# Shaping a helical minibinder against a Gordonia barstar-domain protein

The target is a barstar (barnase inhibitor) domain-containing protein from Gordonia: MTTDPEGNRISENDITDTGISDTGIPLARFLHGAGRHEPAVGLWVGTRPPTPPSTYEFREVTGRTMTTRAGLYDTYARAWDFPNYFGRNADAFDECMRELDDPAVDEDSPTPAGYLTDIVDADRLLIADTDLFEWFARSQIRYRDHYRDVAEPHGTFATLLETSHGRRRQLLTRWRRAGVAVVAVGDDHRR

The starting design is a 65-residue minibinder: AFPKLIRKLEHRIRYAKRKIATKAAMTEYYKEEQPDPTLVKFYQGRYAYLSRKLRRLQRLLAAAQ

Predicted complex (target, then binder):
């Protein structure tokens, strides 16, 4: 990935200059790769809301409620049904995210093929806490690795980011600075 | 039919046992090495939950045999 444009060109072609395709790879292709060794974080560039396979647990969350540490913990705890003794700290968060395959109410249900979080307004995520953002970004890879290598049965863990077109470059820079690769993900072209 | 279910249950039991051992170890760590009552309460909660899940999985395995 070369250096970011200085922002003097604002268009859809600016996304291409940052190494992100305007059309993206299909969601199914992204999920397949995320369950292996390809990027587990995607930037949604599709024209419709993402629709993962029905075998996935899917949650939509908004960066607008997650600008702070407390907001992150509250939002994820509600979205992924963390237990009521969740201690609202990074270690407890990390444990809960690695145990999505252990919901008590679903003990008799089939294990999902994967877990997908779609973060809308992702440019707002943890804007008030840069250190926690970098931890959170890197943790997405640790969770992918856990479900790929450790969980039984194995599964896929992945994250989608959505933001306005004009905020994509800044969002990508933030994730790349944290050391996390992001690929463009879009609509299935075989509709 | 039942042989595949039995193997699936045996794998899940082993996985649950590993997680229970980890939660016990983390409980002791946050009691002794890096005292943190909030994390002790959290890991004790996960331990209790996983212990109940293990007993349920063991009952399901017994019923499948």

The target site is strongly acidic. A helix presents Asp91, Ala92, Glu95 and Cys96, flanked by one loop carrying Tyr85 and Phe86 and another running from Glu99 to Ser109. The binder lays two helices across it. Every residue numbered above 65 here belongs to the target, and the rest to the binder.

All structures and outcomes come from computation, and none from experiment. Each mutant is made from and compared with the current lead, initially the starting design.

## Asparagine in place of Lys19, arginine in place of Tyr43, leucine in place of Arg46

What do these mutations across both binder helices do together? The mutant ranks far worse, and cannot be placed reliably on the target. In the lead, Lys19 pairs with Asp102, Tyr43 rests against Glu95, and Arg46 engages Tyr85 and Glu99. Losing those salt bridges may hurt, but the blame cannot be divided here.

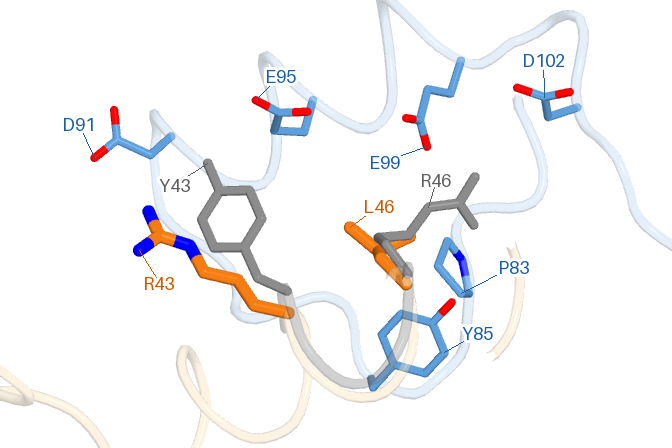
Leucine in place of Arg46 and arginine in place of Tyr43, overlaid on the lead's pose, with old side chains gray, new ones orange, and target residues including Tyr85, Glu95 and Glu99 blue. Each close-up shows one of several predicted models, with close polar atoms joined by dashes; the text goes by what most predictions agree on, which may be fewer bonds.

## Phenylalanine in place of Tyr15, aspartate in place of Phe42, asparagine in place of Lys53

How does this combination fare? It is predicted to be strongly deleterious, with no dependable pose. It removes the Tyr15 hydroxyl near target Asp101 and His146, and the salt bridge from Lys53 to Asp102. It also puts a charge where Phe42 nestles among Tyr85, Phe86, Ala92, Glu95 and Cys96. Any of these could contribute.

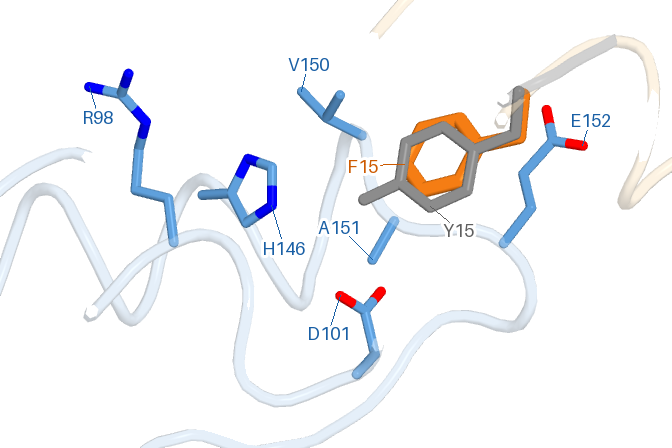
Phenylalanine in place of Tyr15, overlaid on the lead's pose beside target Asp101, His146 and Val150.

## Arginine in place of Tyr43

What does this arginine do alone? Binding is predicted to be much weaker, and the pose is uncertain. Pairing with target Glu95 might seem attractive, but the tyrosine ring already lies against that glutamate, and charge apparently cannot replace its fit.

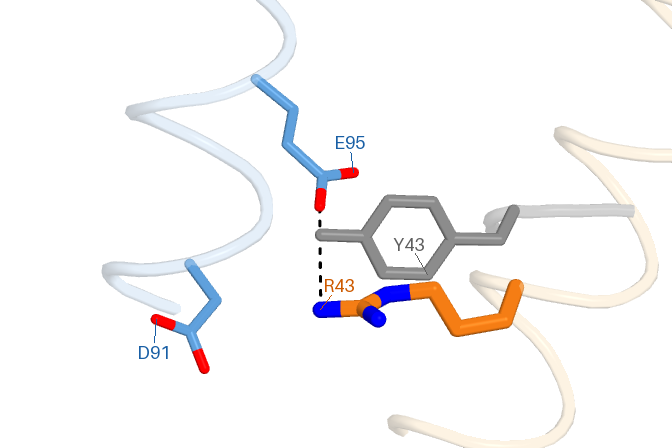
Arginine in place of Tyr43, near target Asp91 and Glu95.

## Histidine in place of Thr38, glutamate in place of Phe42, asparagine in place of Tyr43

What if this stretch of the binder's second helix becomes more polar? The mutant ranks far worse, without a convincing placement. Thr38 had touched target Gly87, while both aromatic rings had met Glu95. Removing the rings and adding an acid there plausibly matters, though no mutation is isolated.

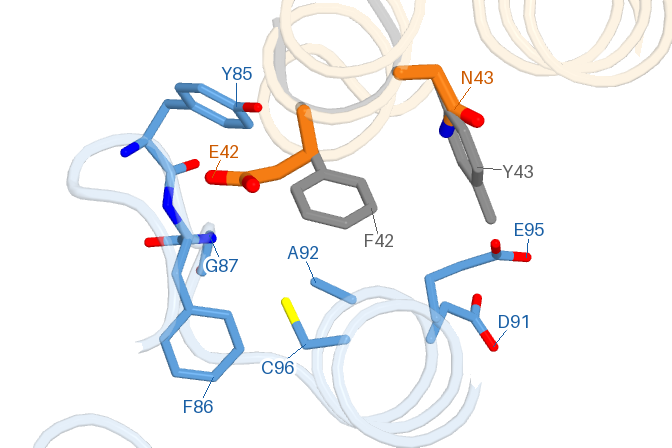
Glutamate in place of Phe42 and asparagine in place of Tyr43, overlaid on the lead's pose near target Tyr85, Phe86 and Glu95.

## Glutamate in place of Arg46

What follows from reversing this charge on the second helix? It is predicted to impair binding severely, and no reliable pose emerges. Arg46 lies against target Tyr85, hydrogen-bonds to it and forms a salt bridge with Glu99. A glutamate would probably repel that same acid.

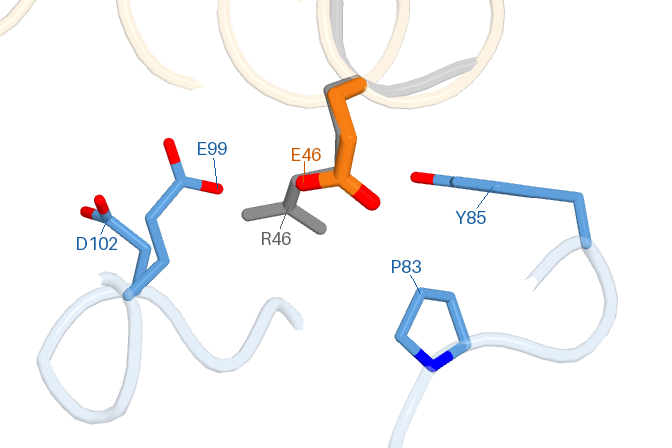
Glutamate in place of Arg46, overlaid on the lead's pose near target Tyr85 and Glu99.

## Aspartate in place of Leu50

How does aspartate do one helical turn further along? It ranks far worse, with its placement unresolved. Leu50 only grazes target Glu99 and Asp102, so charge repulsion is a likelier cause than lost packing.

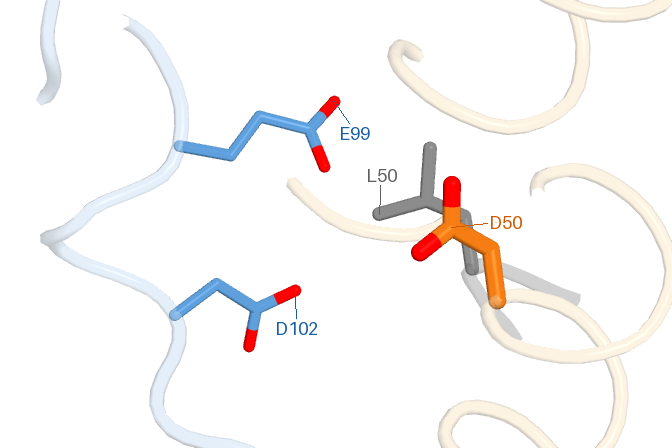
Aspartate in place of Leu50, beside target Glu99 and Asp102.

## Arginine in place of Tyr15

Does arginine suit this position on the first helix? The mutation is predicted to be deleterious, leaving the pose in doubt. Tyr15 hydrogen-bonds to target Asp101 and His146 and leans on Val150, Ala151 and Glu152. A flexible, charged chain presumably reproduces that arrangement poorly.

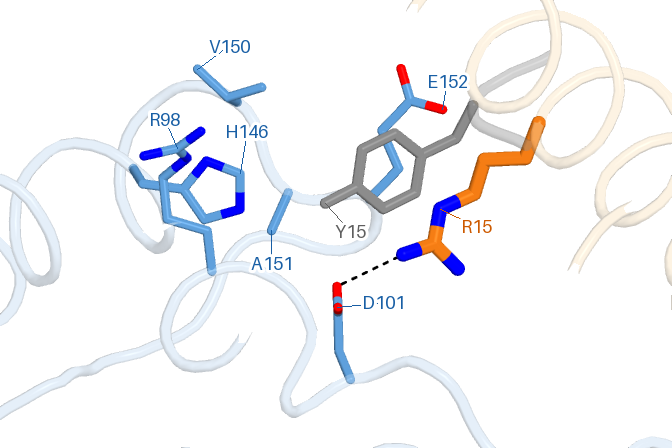
Arginine in place of Tyr15, near target Asp101, His146 and Glu152.

## Tryptophan in place of Arg46

Can a large aromatic ring serve here? The mutant ranks worse and yields no trustworthy pose. Tryptophan might cover target Tyr85, but cannot form the salt bridge with Glu99. The penalty is milder than for glutamate, consistent with losing an attraction without adding a repulsion.

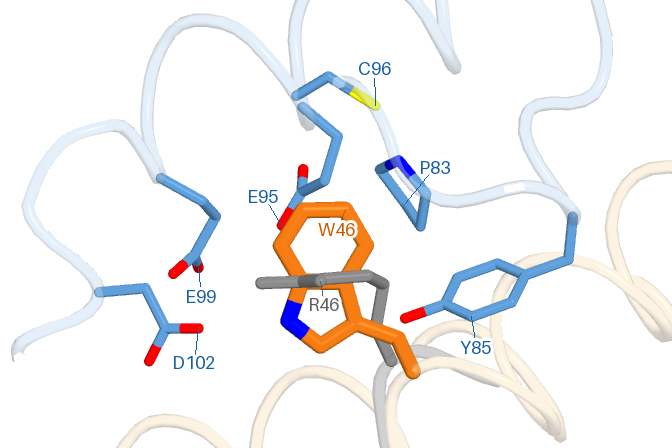
Tryptophan in place of Arg46, near target Pro83, Tyr85 and Glu99.

## Lysine in place of His11, arginine in place of Leu39, isoleucine in place of Gly45

What happens when positions with little side-chain contact change together? The mutant is predicted to bind more weakly, in no well-defined orientation. In the lead, His11 brushes target Glu152, Leu39 skims Asn89 and Asp91, and the Gly45 backbone hydrogen-bonds to Tyr85. Isoleucine could crowd that close approach, but its effect is not separable.

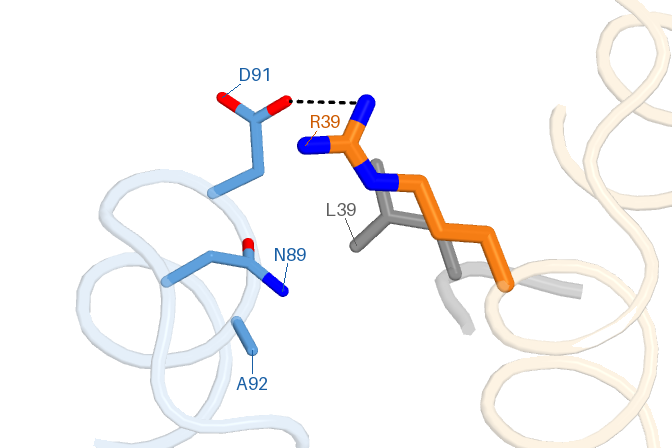
Arginine in place of Leu39, near target Asn89, Asp91 and Ala92.

## Phenylalanine in place of Tyr49

What does removing this hydroxyl from the second helix do? It is predicted to improve binding greatly, and the mutant becomes the current lead. The ring still rests on target Asp102, Pro103 and Ala104, but gives up its hydrogen bonds to their backbone. Elsewhere, His11 settles against Glu152. Perhaps the hydroxyl, in this setting, does not repay the cost of shedding water, but the contacts alone do not explain so large a gain.

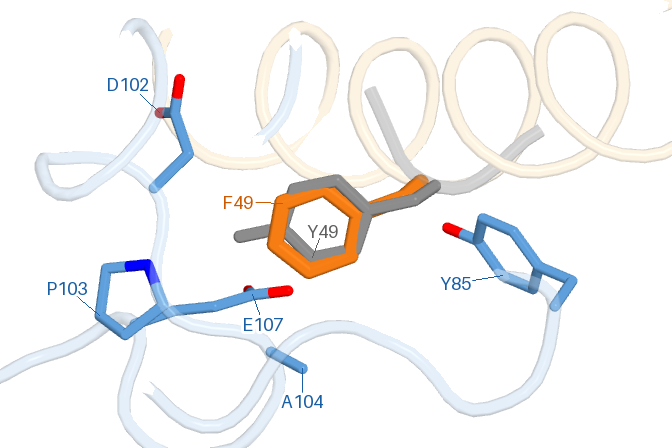
Phenylalanine in place of Tyr49, beside target Asp102, Pro103 and Ala104.

## Methionine in place of Phe42

Can a flexible hydrophobic chain stand in for this ring? The mutant ranks far worse. Methionine reaches target Tyr85, Ala92 and Glu95 but misses Phe86 and Cys96. Despite some new packing by Tyr15 and Arg46, the hydrogen bonds from Tyr43 to Glu95 and Gly45 to Tyr85 disappear, as does Leu50's contact with Asp102. The ring's shape seems to help seat the whole second helix.

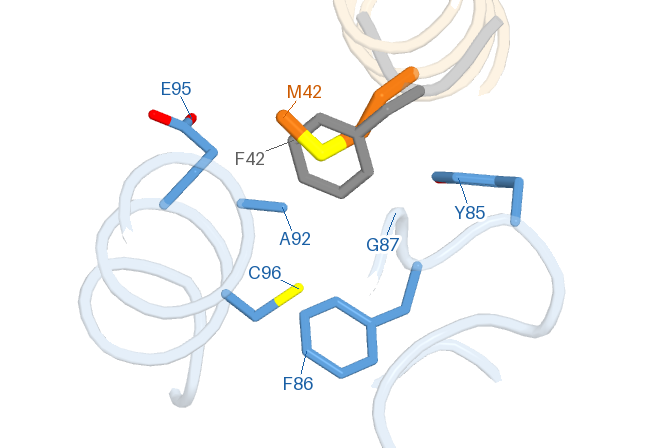
Methionine in place of Phe42, among target Tyr85, Phe86, Ala92, Glu95 and Cys96.

## Serine in place of Leu39

What about a small polar residue early in the second helix? The prediction is strongly deleterious, with no settled pose. Leu39 makes only glancing contact with target Asn89, Asp91 and Ala92, which hardly explains the size of the loss. Leucine may also support the binder's own fold.

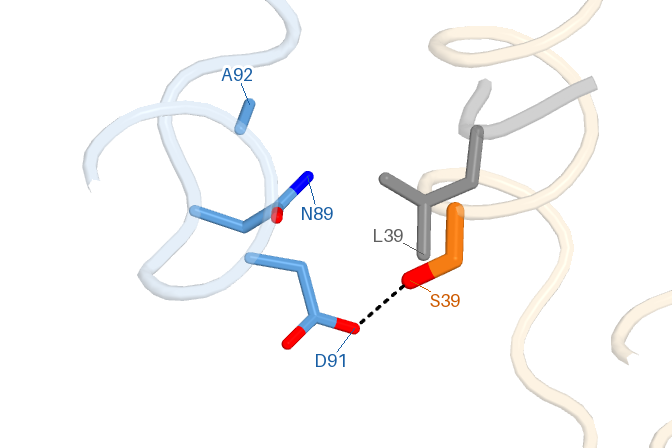
Serine in place of Leu39, near target Asn89, Asp91 and Ala92.

## Arginine in place of Thr22

How does a long, basic side chain fare at this first-helix position? It is predicted to be beneficial, and is carried forward in the current lead. Thr22 had no lasting contact, whereas arginine lies along target Glu95 and forms a salt bridge with it, apparently outweighing the nearby positive charge of Arg98. Lys23 also gains packing against Glu95 and Leu39 against Asn89, while Lys53 loses its packing against Asp102.

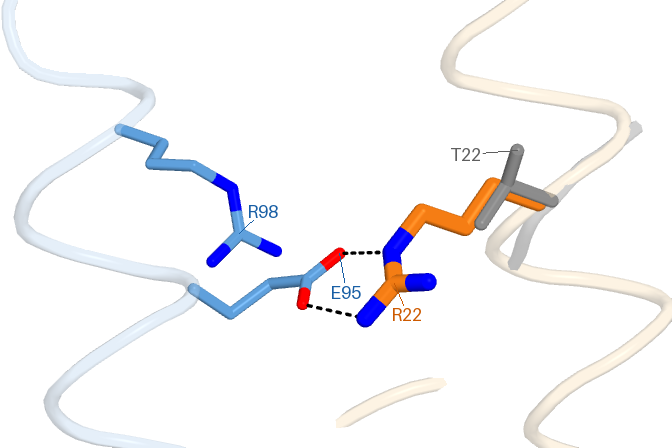
Arginine in place of Thr22, near target Glu95 and Arg98.

## Tyrosine in place of Leu5

Does a ring near the binder's amino terminus matter? It is predicted to be neutral, and the lead stays. Neither side chain holds a contact with the target. Arg56 loses its packing and salt bridge with target Glu107, at no evident cost.

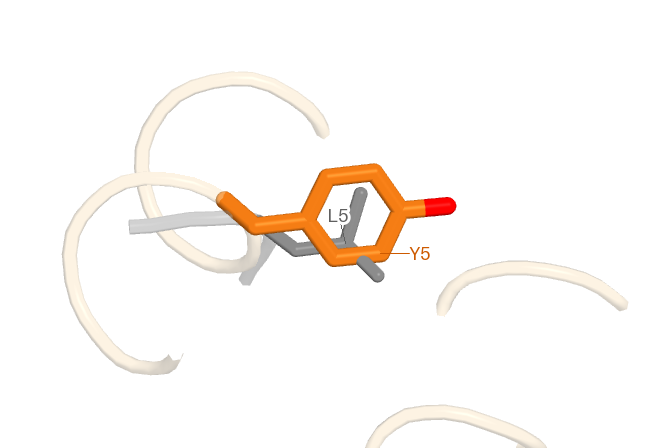
Tyrosine in place of Leu5, with no target residue close enough to draw.

## Alanine in place of Arg12, tyrosine in place of Phe49, phenylalanine in place of Leu50

What if the hydroxyl returns alongside one smaller and one larger side chain? The mutant is predicted to bind more tightly and becomes the current lead, keeping all three mutations.

Arg12 had only brushed target Thr111, Glu152 and Pro153, while alanine sits against Pro103. Phe50 covers Glu99 as well as the Asp102 that leucine reached. Tyr49 hydrogen-bonds to Asp102 but leaves Ala104. Along the first helix, Lys8 and His11 gain hydrogen bonds to the backbones of Ser109 and Glu152, Leu9 meets Val105, and Tyr15 releases His146, Val150 and Ala151. The binder appears to reseat itself on the acidic loop. No single mutation earns the credit, and tyrosine could be helping or merely tolerated.

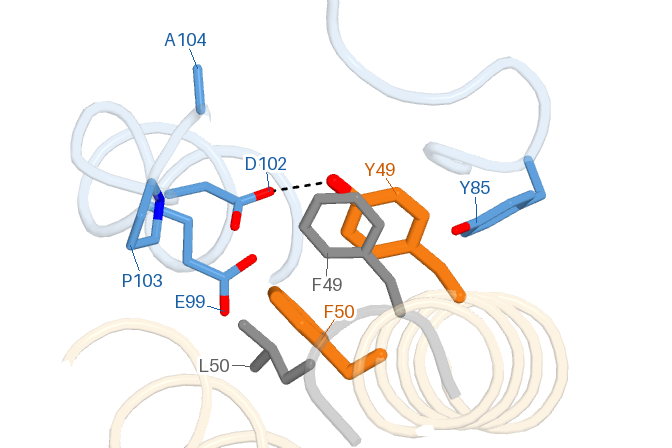
Tyrosine in place of Phe49 and phenylalanine in place of Leu50, near target Glu99, Asp102 and Pro103.

## Glycine in place of Ala1, histidine in place of Lys23, threonine in place of Glu32

What comes of changing one interface residue and two away from it? The mutant ranks about the same and is not kept. Histidine stays against target Glu95 and hydrogen-bonds to Glu99, perhaps offsetting the loss of lysine's salt bridges to both. Lys8 gains a hydrogen bond to the backbone of Asp106, while Arg56 loses its salt bridge to that residue.

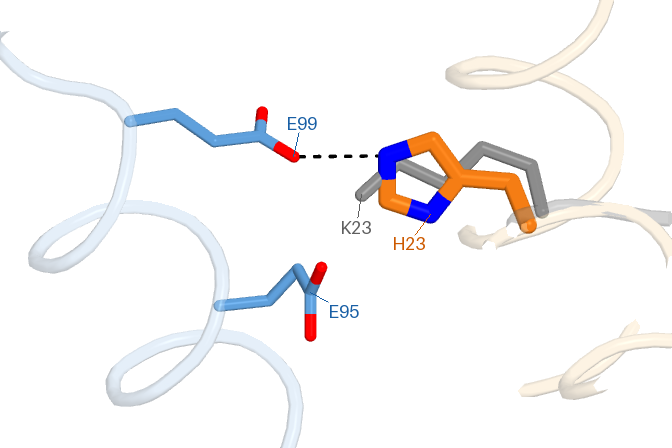
Histidine in place of Lys23, beside target Glu95 and Glu99.

## Valine in place of Leu9

Does shortening this first-helix side chain make a difference? The predicted effect is neutral, so the lead retains leucine. Valine scarcely reaches target Val105, against which leucine rests, and the salt bridge from Arg56 to Asp106 disappears. Neither contact seems decisive.

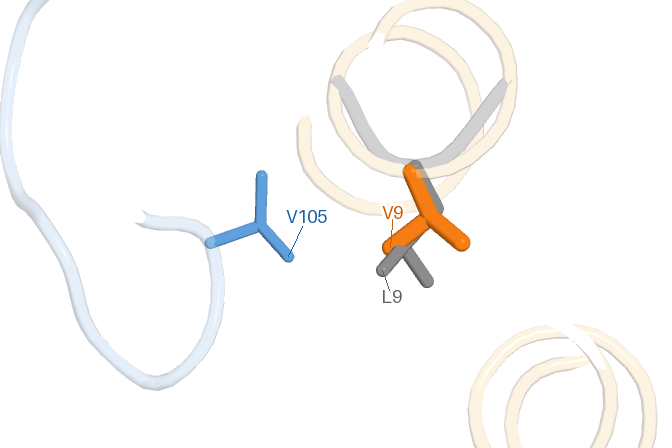
Valine in place of Leu9, near target Val105.

## What this target wants from a binder

The best design overall is: AFPKLIRKLEHAIRYAKRKIARKAAMTEYYKEEQPDPTLVKFYQGRYAYFSRKLRRLQRLLAAAQ

It carries alanine in place of Arg12, arginine in place of Thr22 and phenylalanine in place of Leu50, with position 49 back to tyrosine. It ranks far better than the start, and its interface is predicted with confidence.

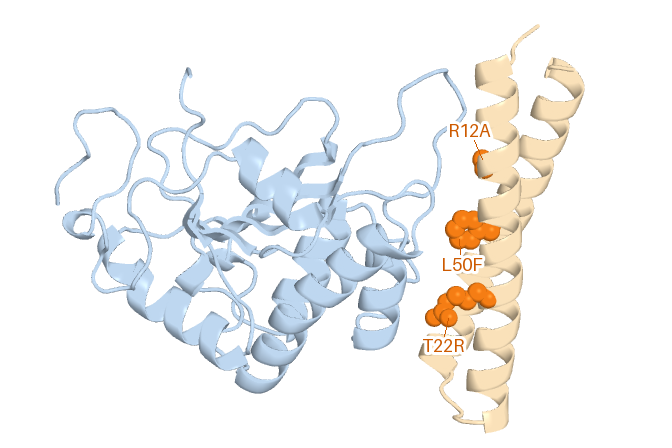
The final complex, with the target pale blue, the binder pale orange, and side chains that differ from the start as orange spheres.

The predictions favor an aromatic core on the binder's second helix: Phe42 between the target's Tyr85 loop and helix, and Tyr43 against Glu95. Beside them, they favor leucine at 39 and arginine at 46, which joins Tyr85 to Glu99. Gly45 lies close to Tyr85, though its replacement is never tested alone.

Along the acidic loop, they favor rings at binder positions 15 and 49. Phenylalanine at 49 ranks far above tyrosine as a single mutation, yet the best design has tyrosine together with Ala12 and Phe50, so that choice may depend on its surroundings. Added positive charge is favored at 22, where it reaches target Glu95 from a previously unused position. Positions 5, 9 and 23 tolerate the replacements tried.

The predictions argue against acids facing target Glu99 and Asp102, against exchanging Tyr15 or Tyr43 for arginine, and against methionine at 42 or serine at 39. Even on this acidic surface, they favor keeping well-fitted rings and placing positive charge around them.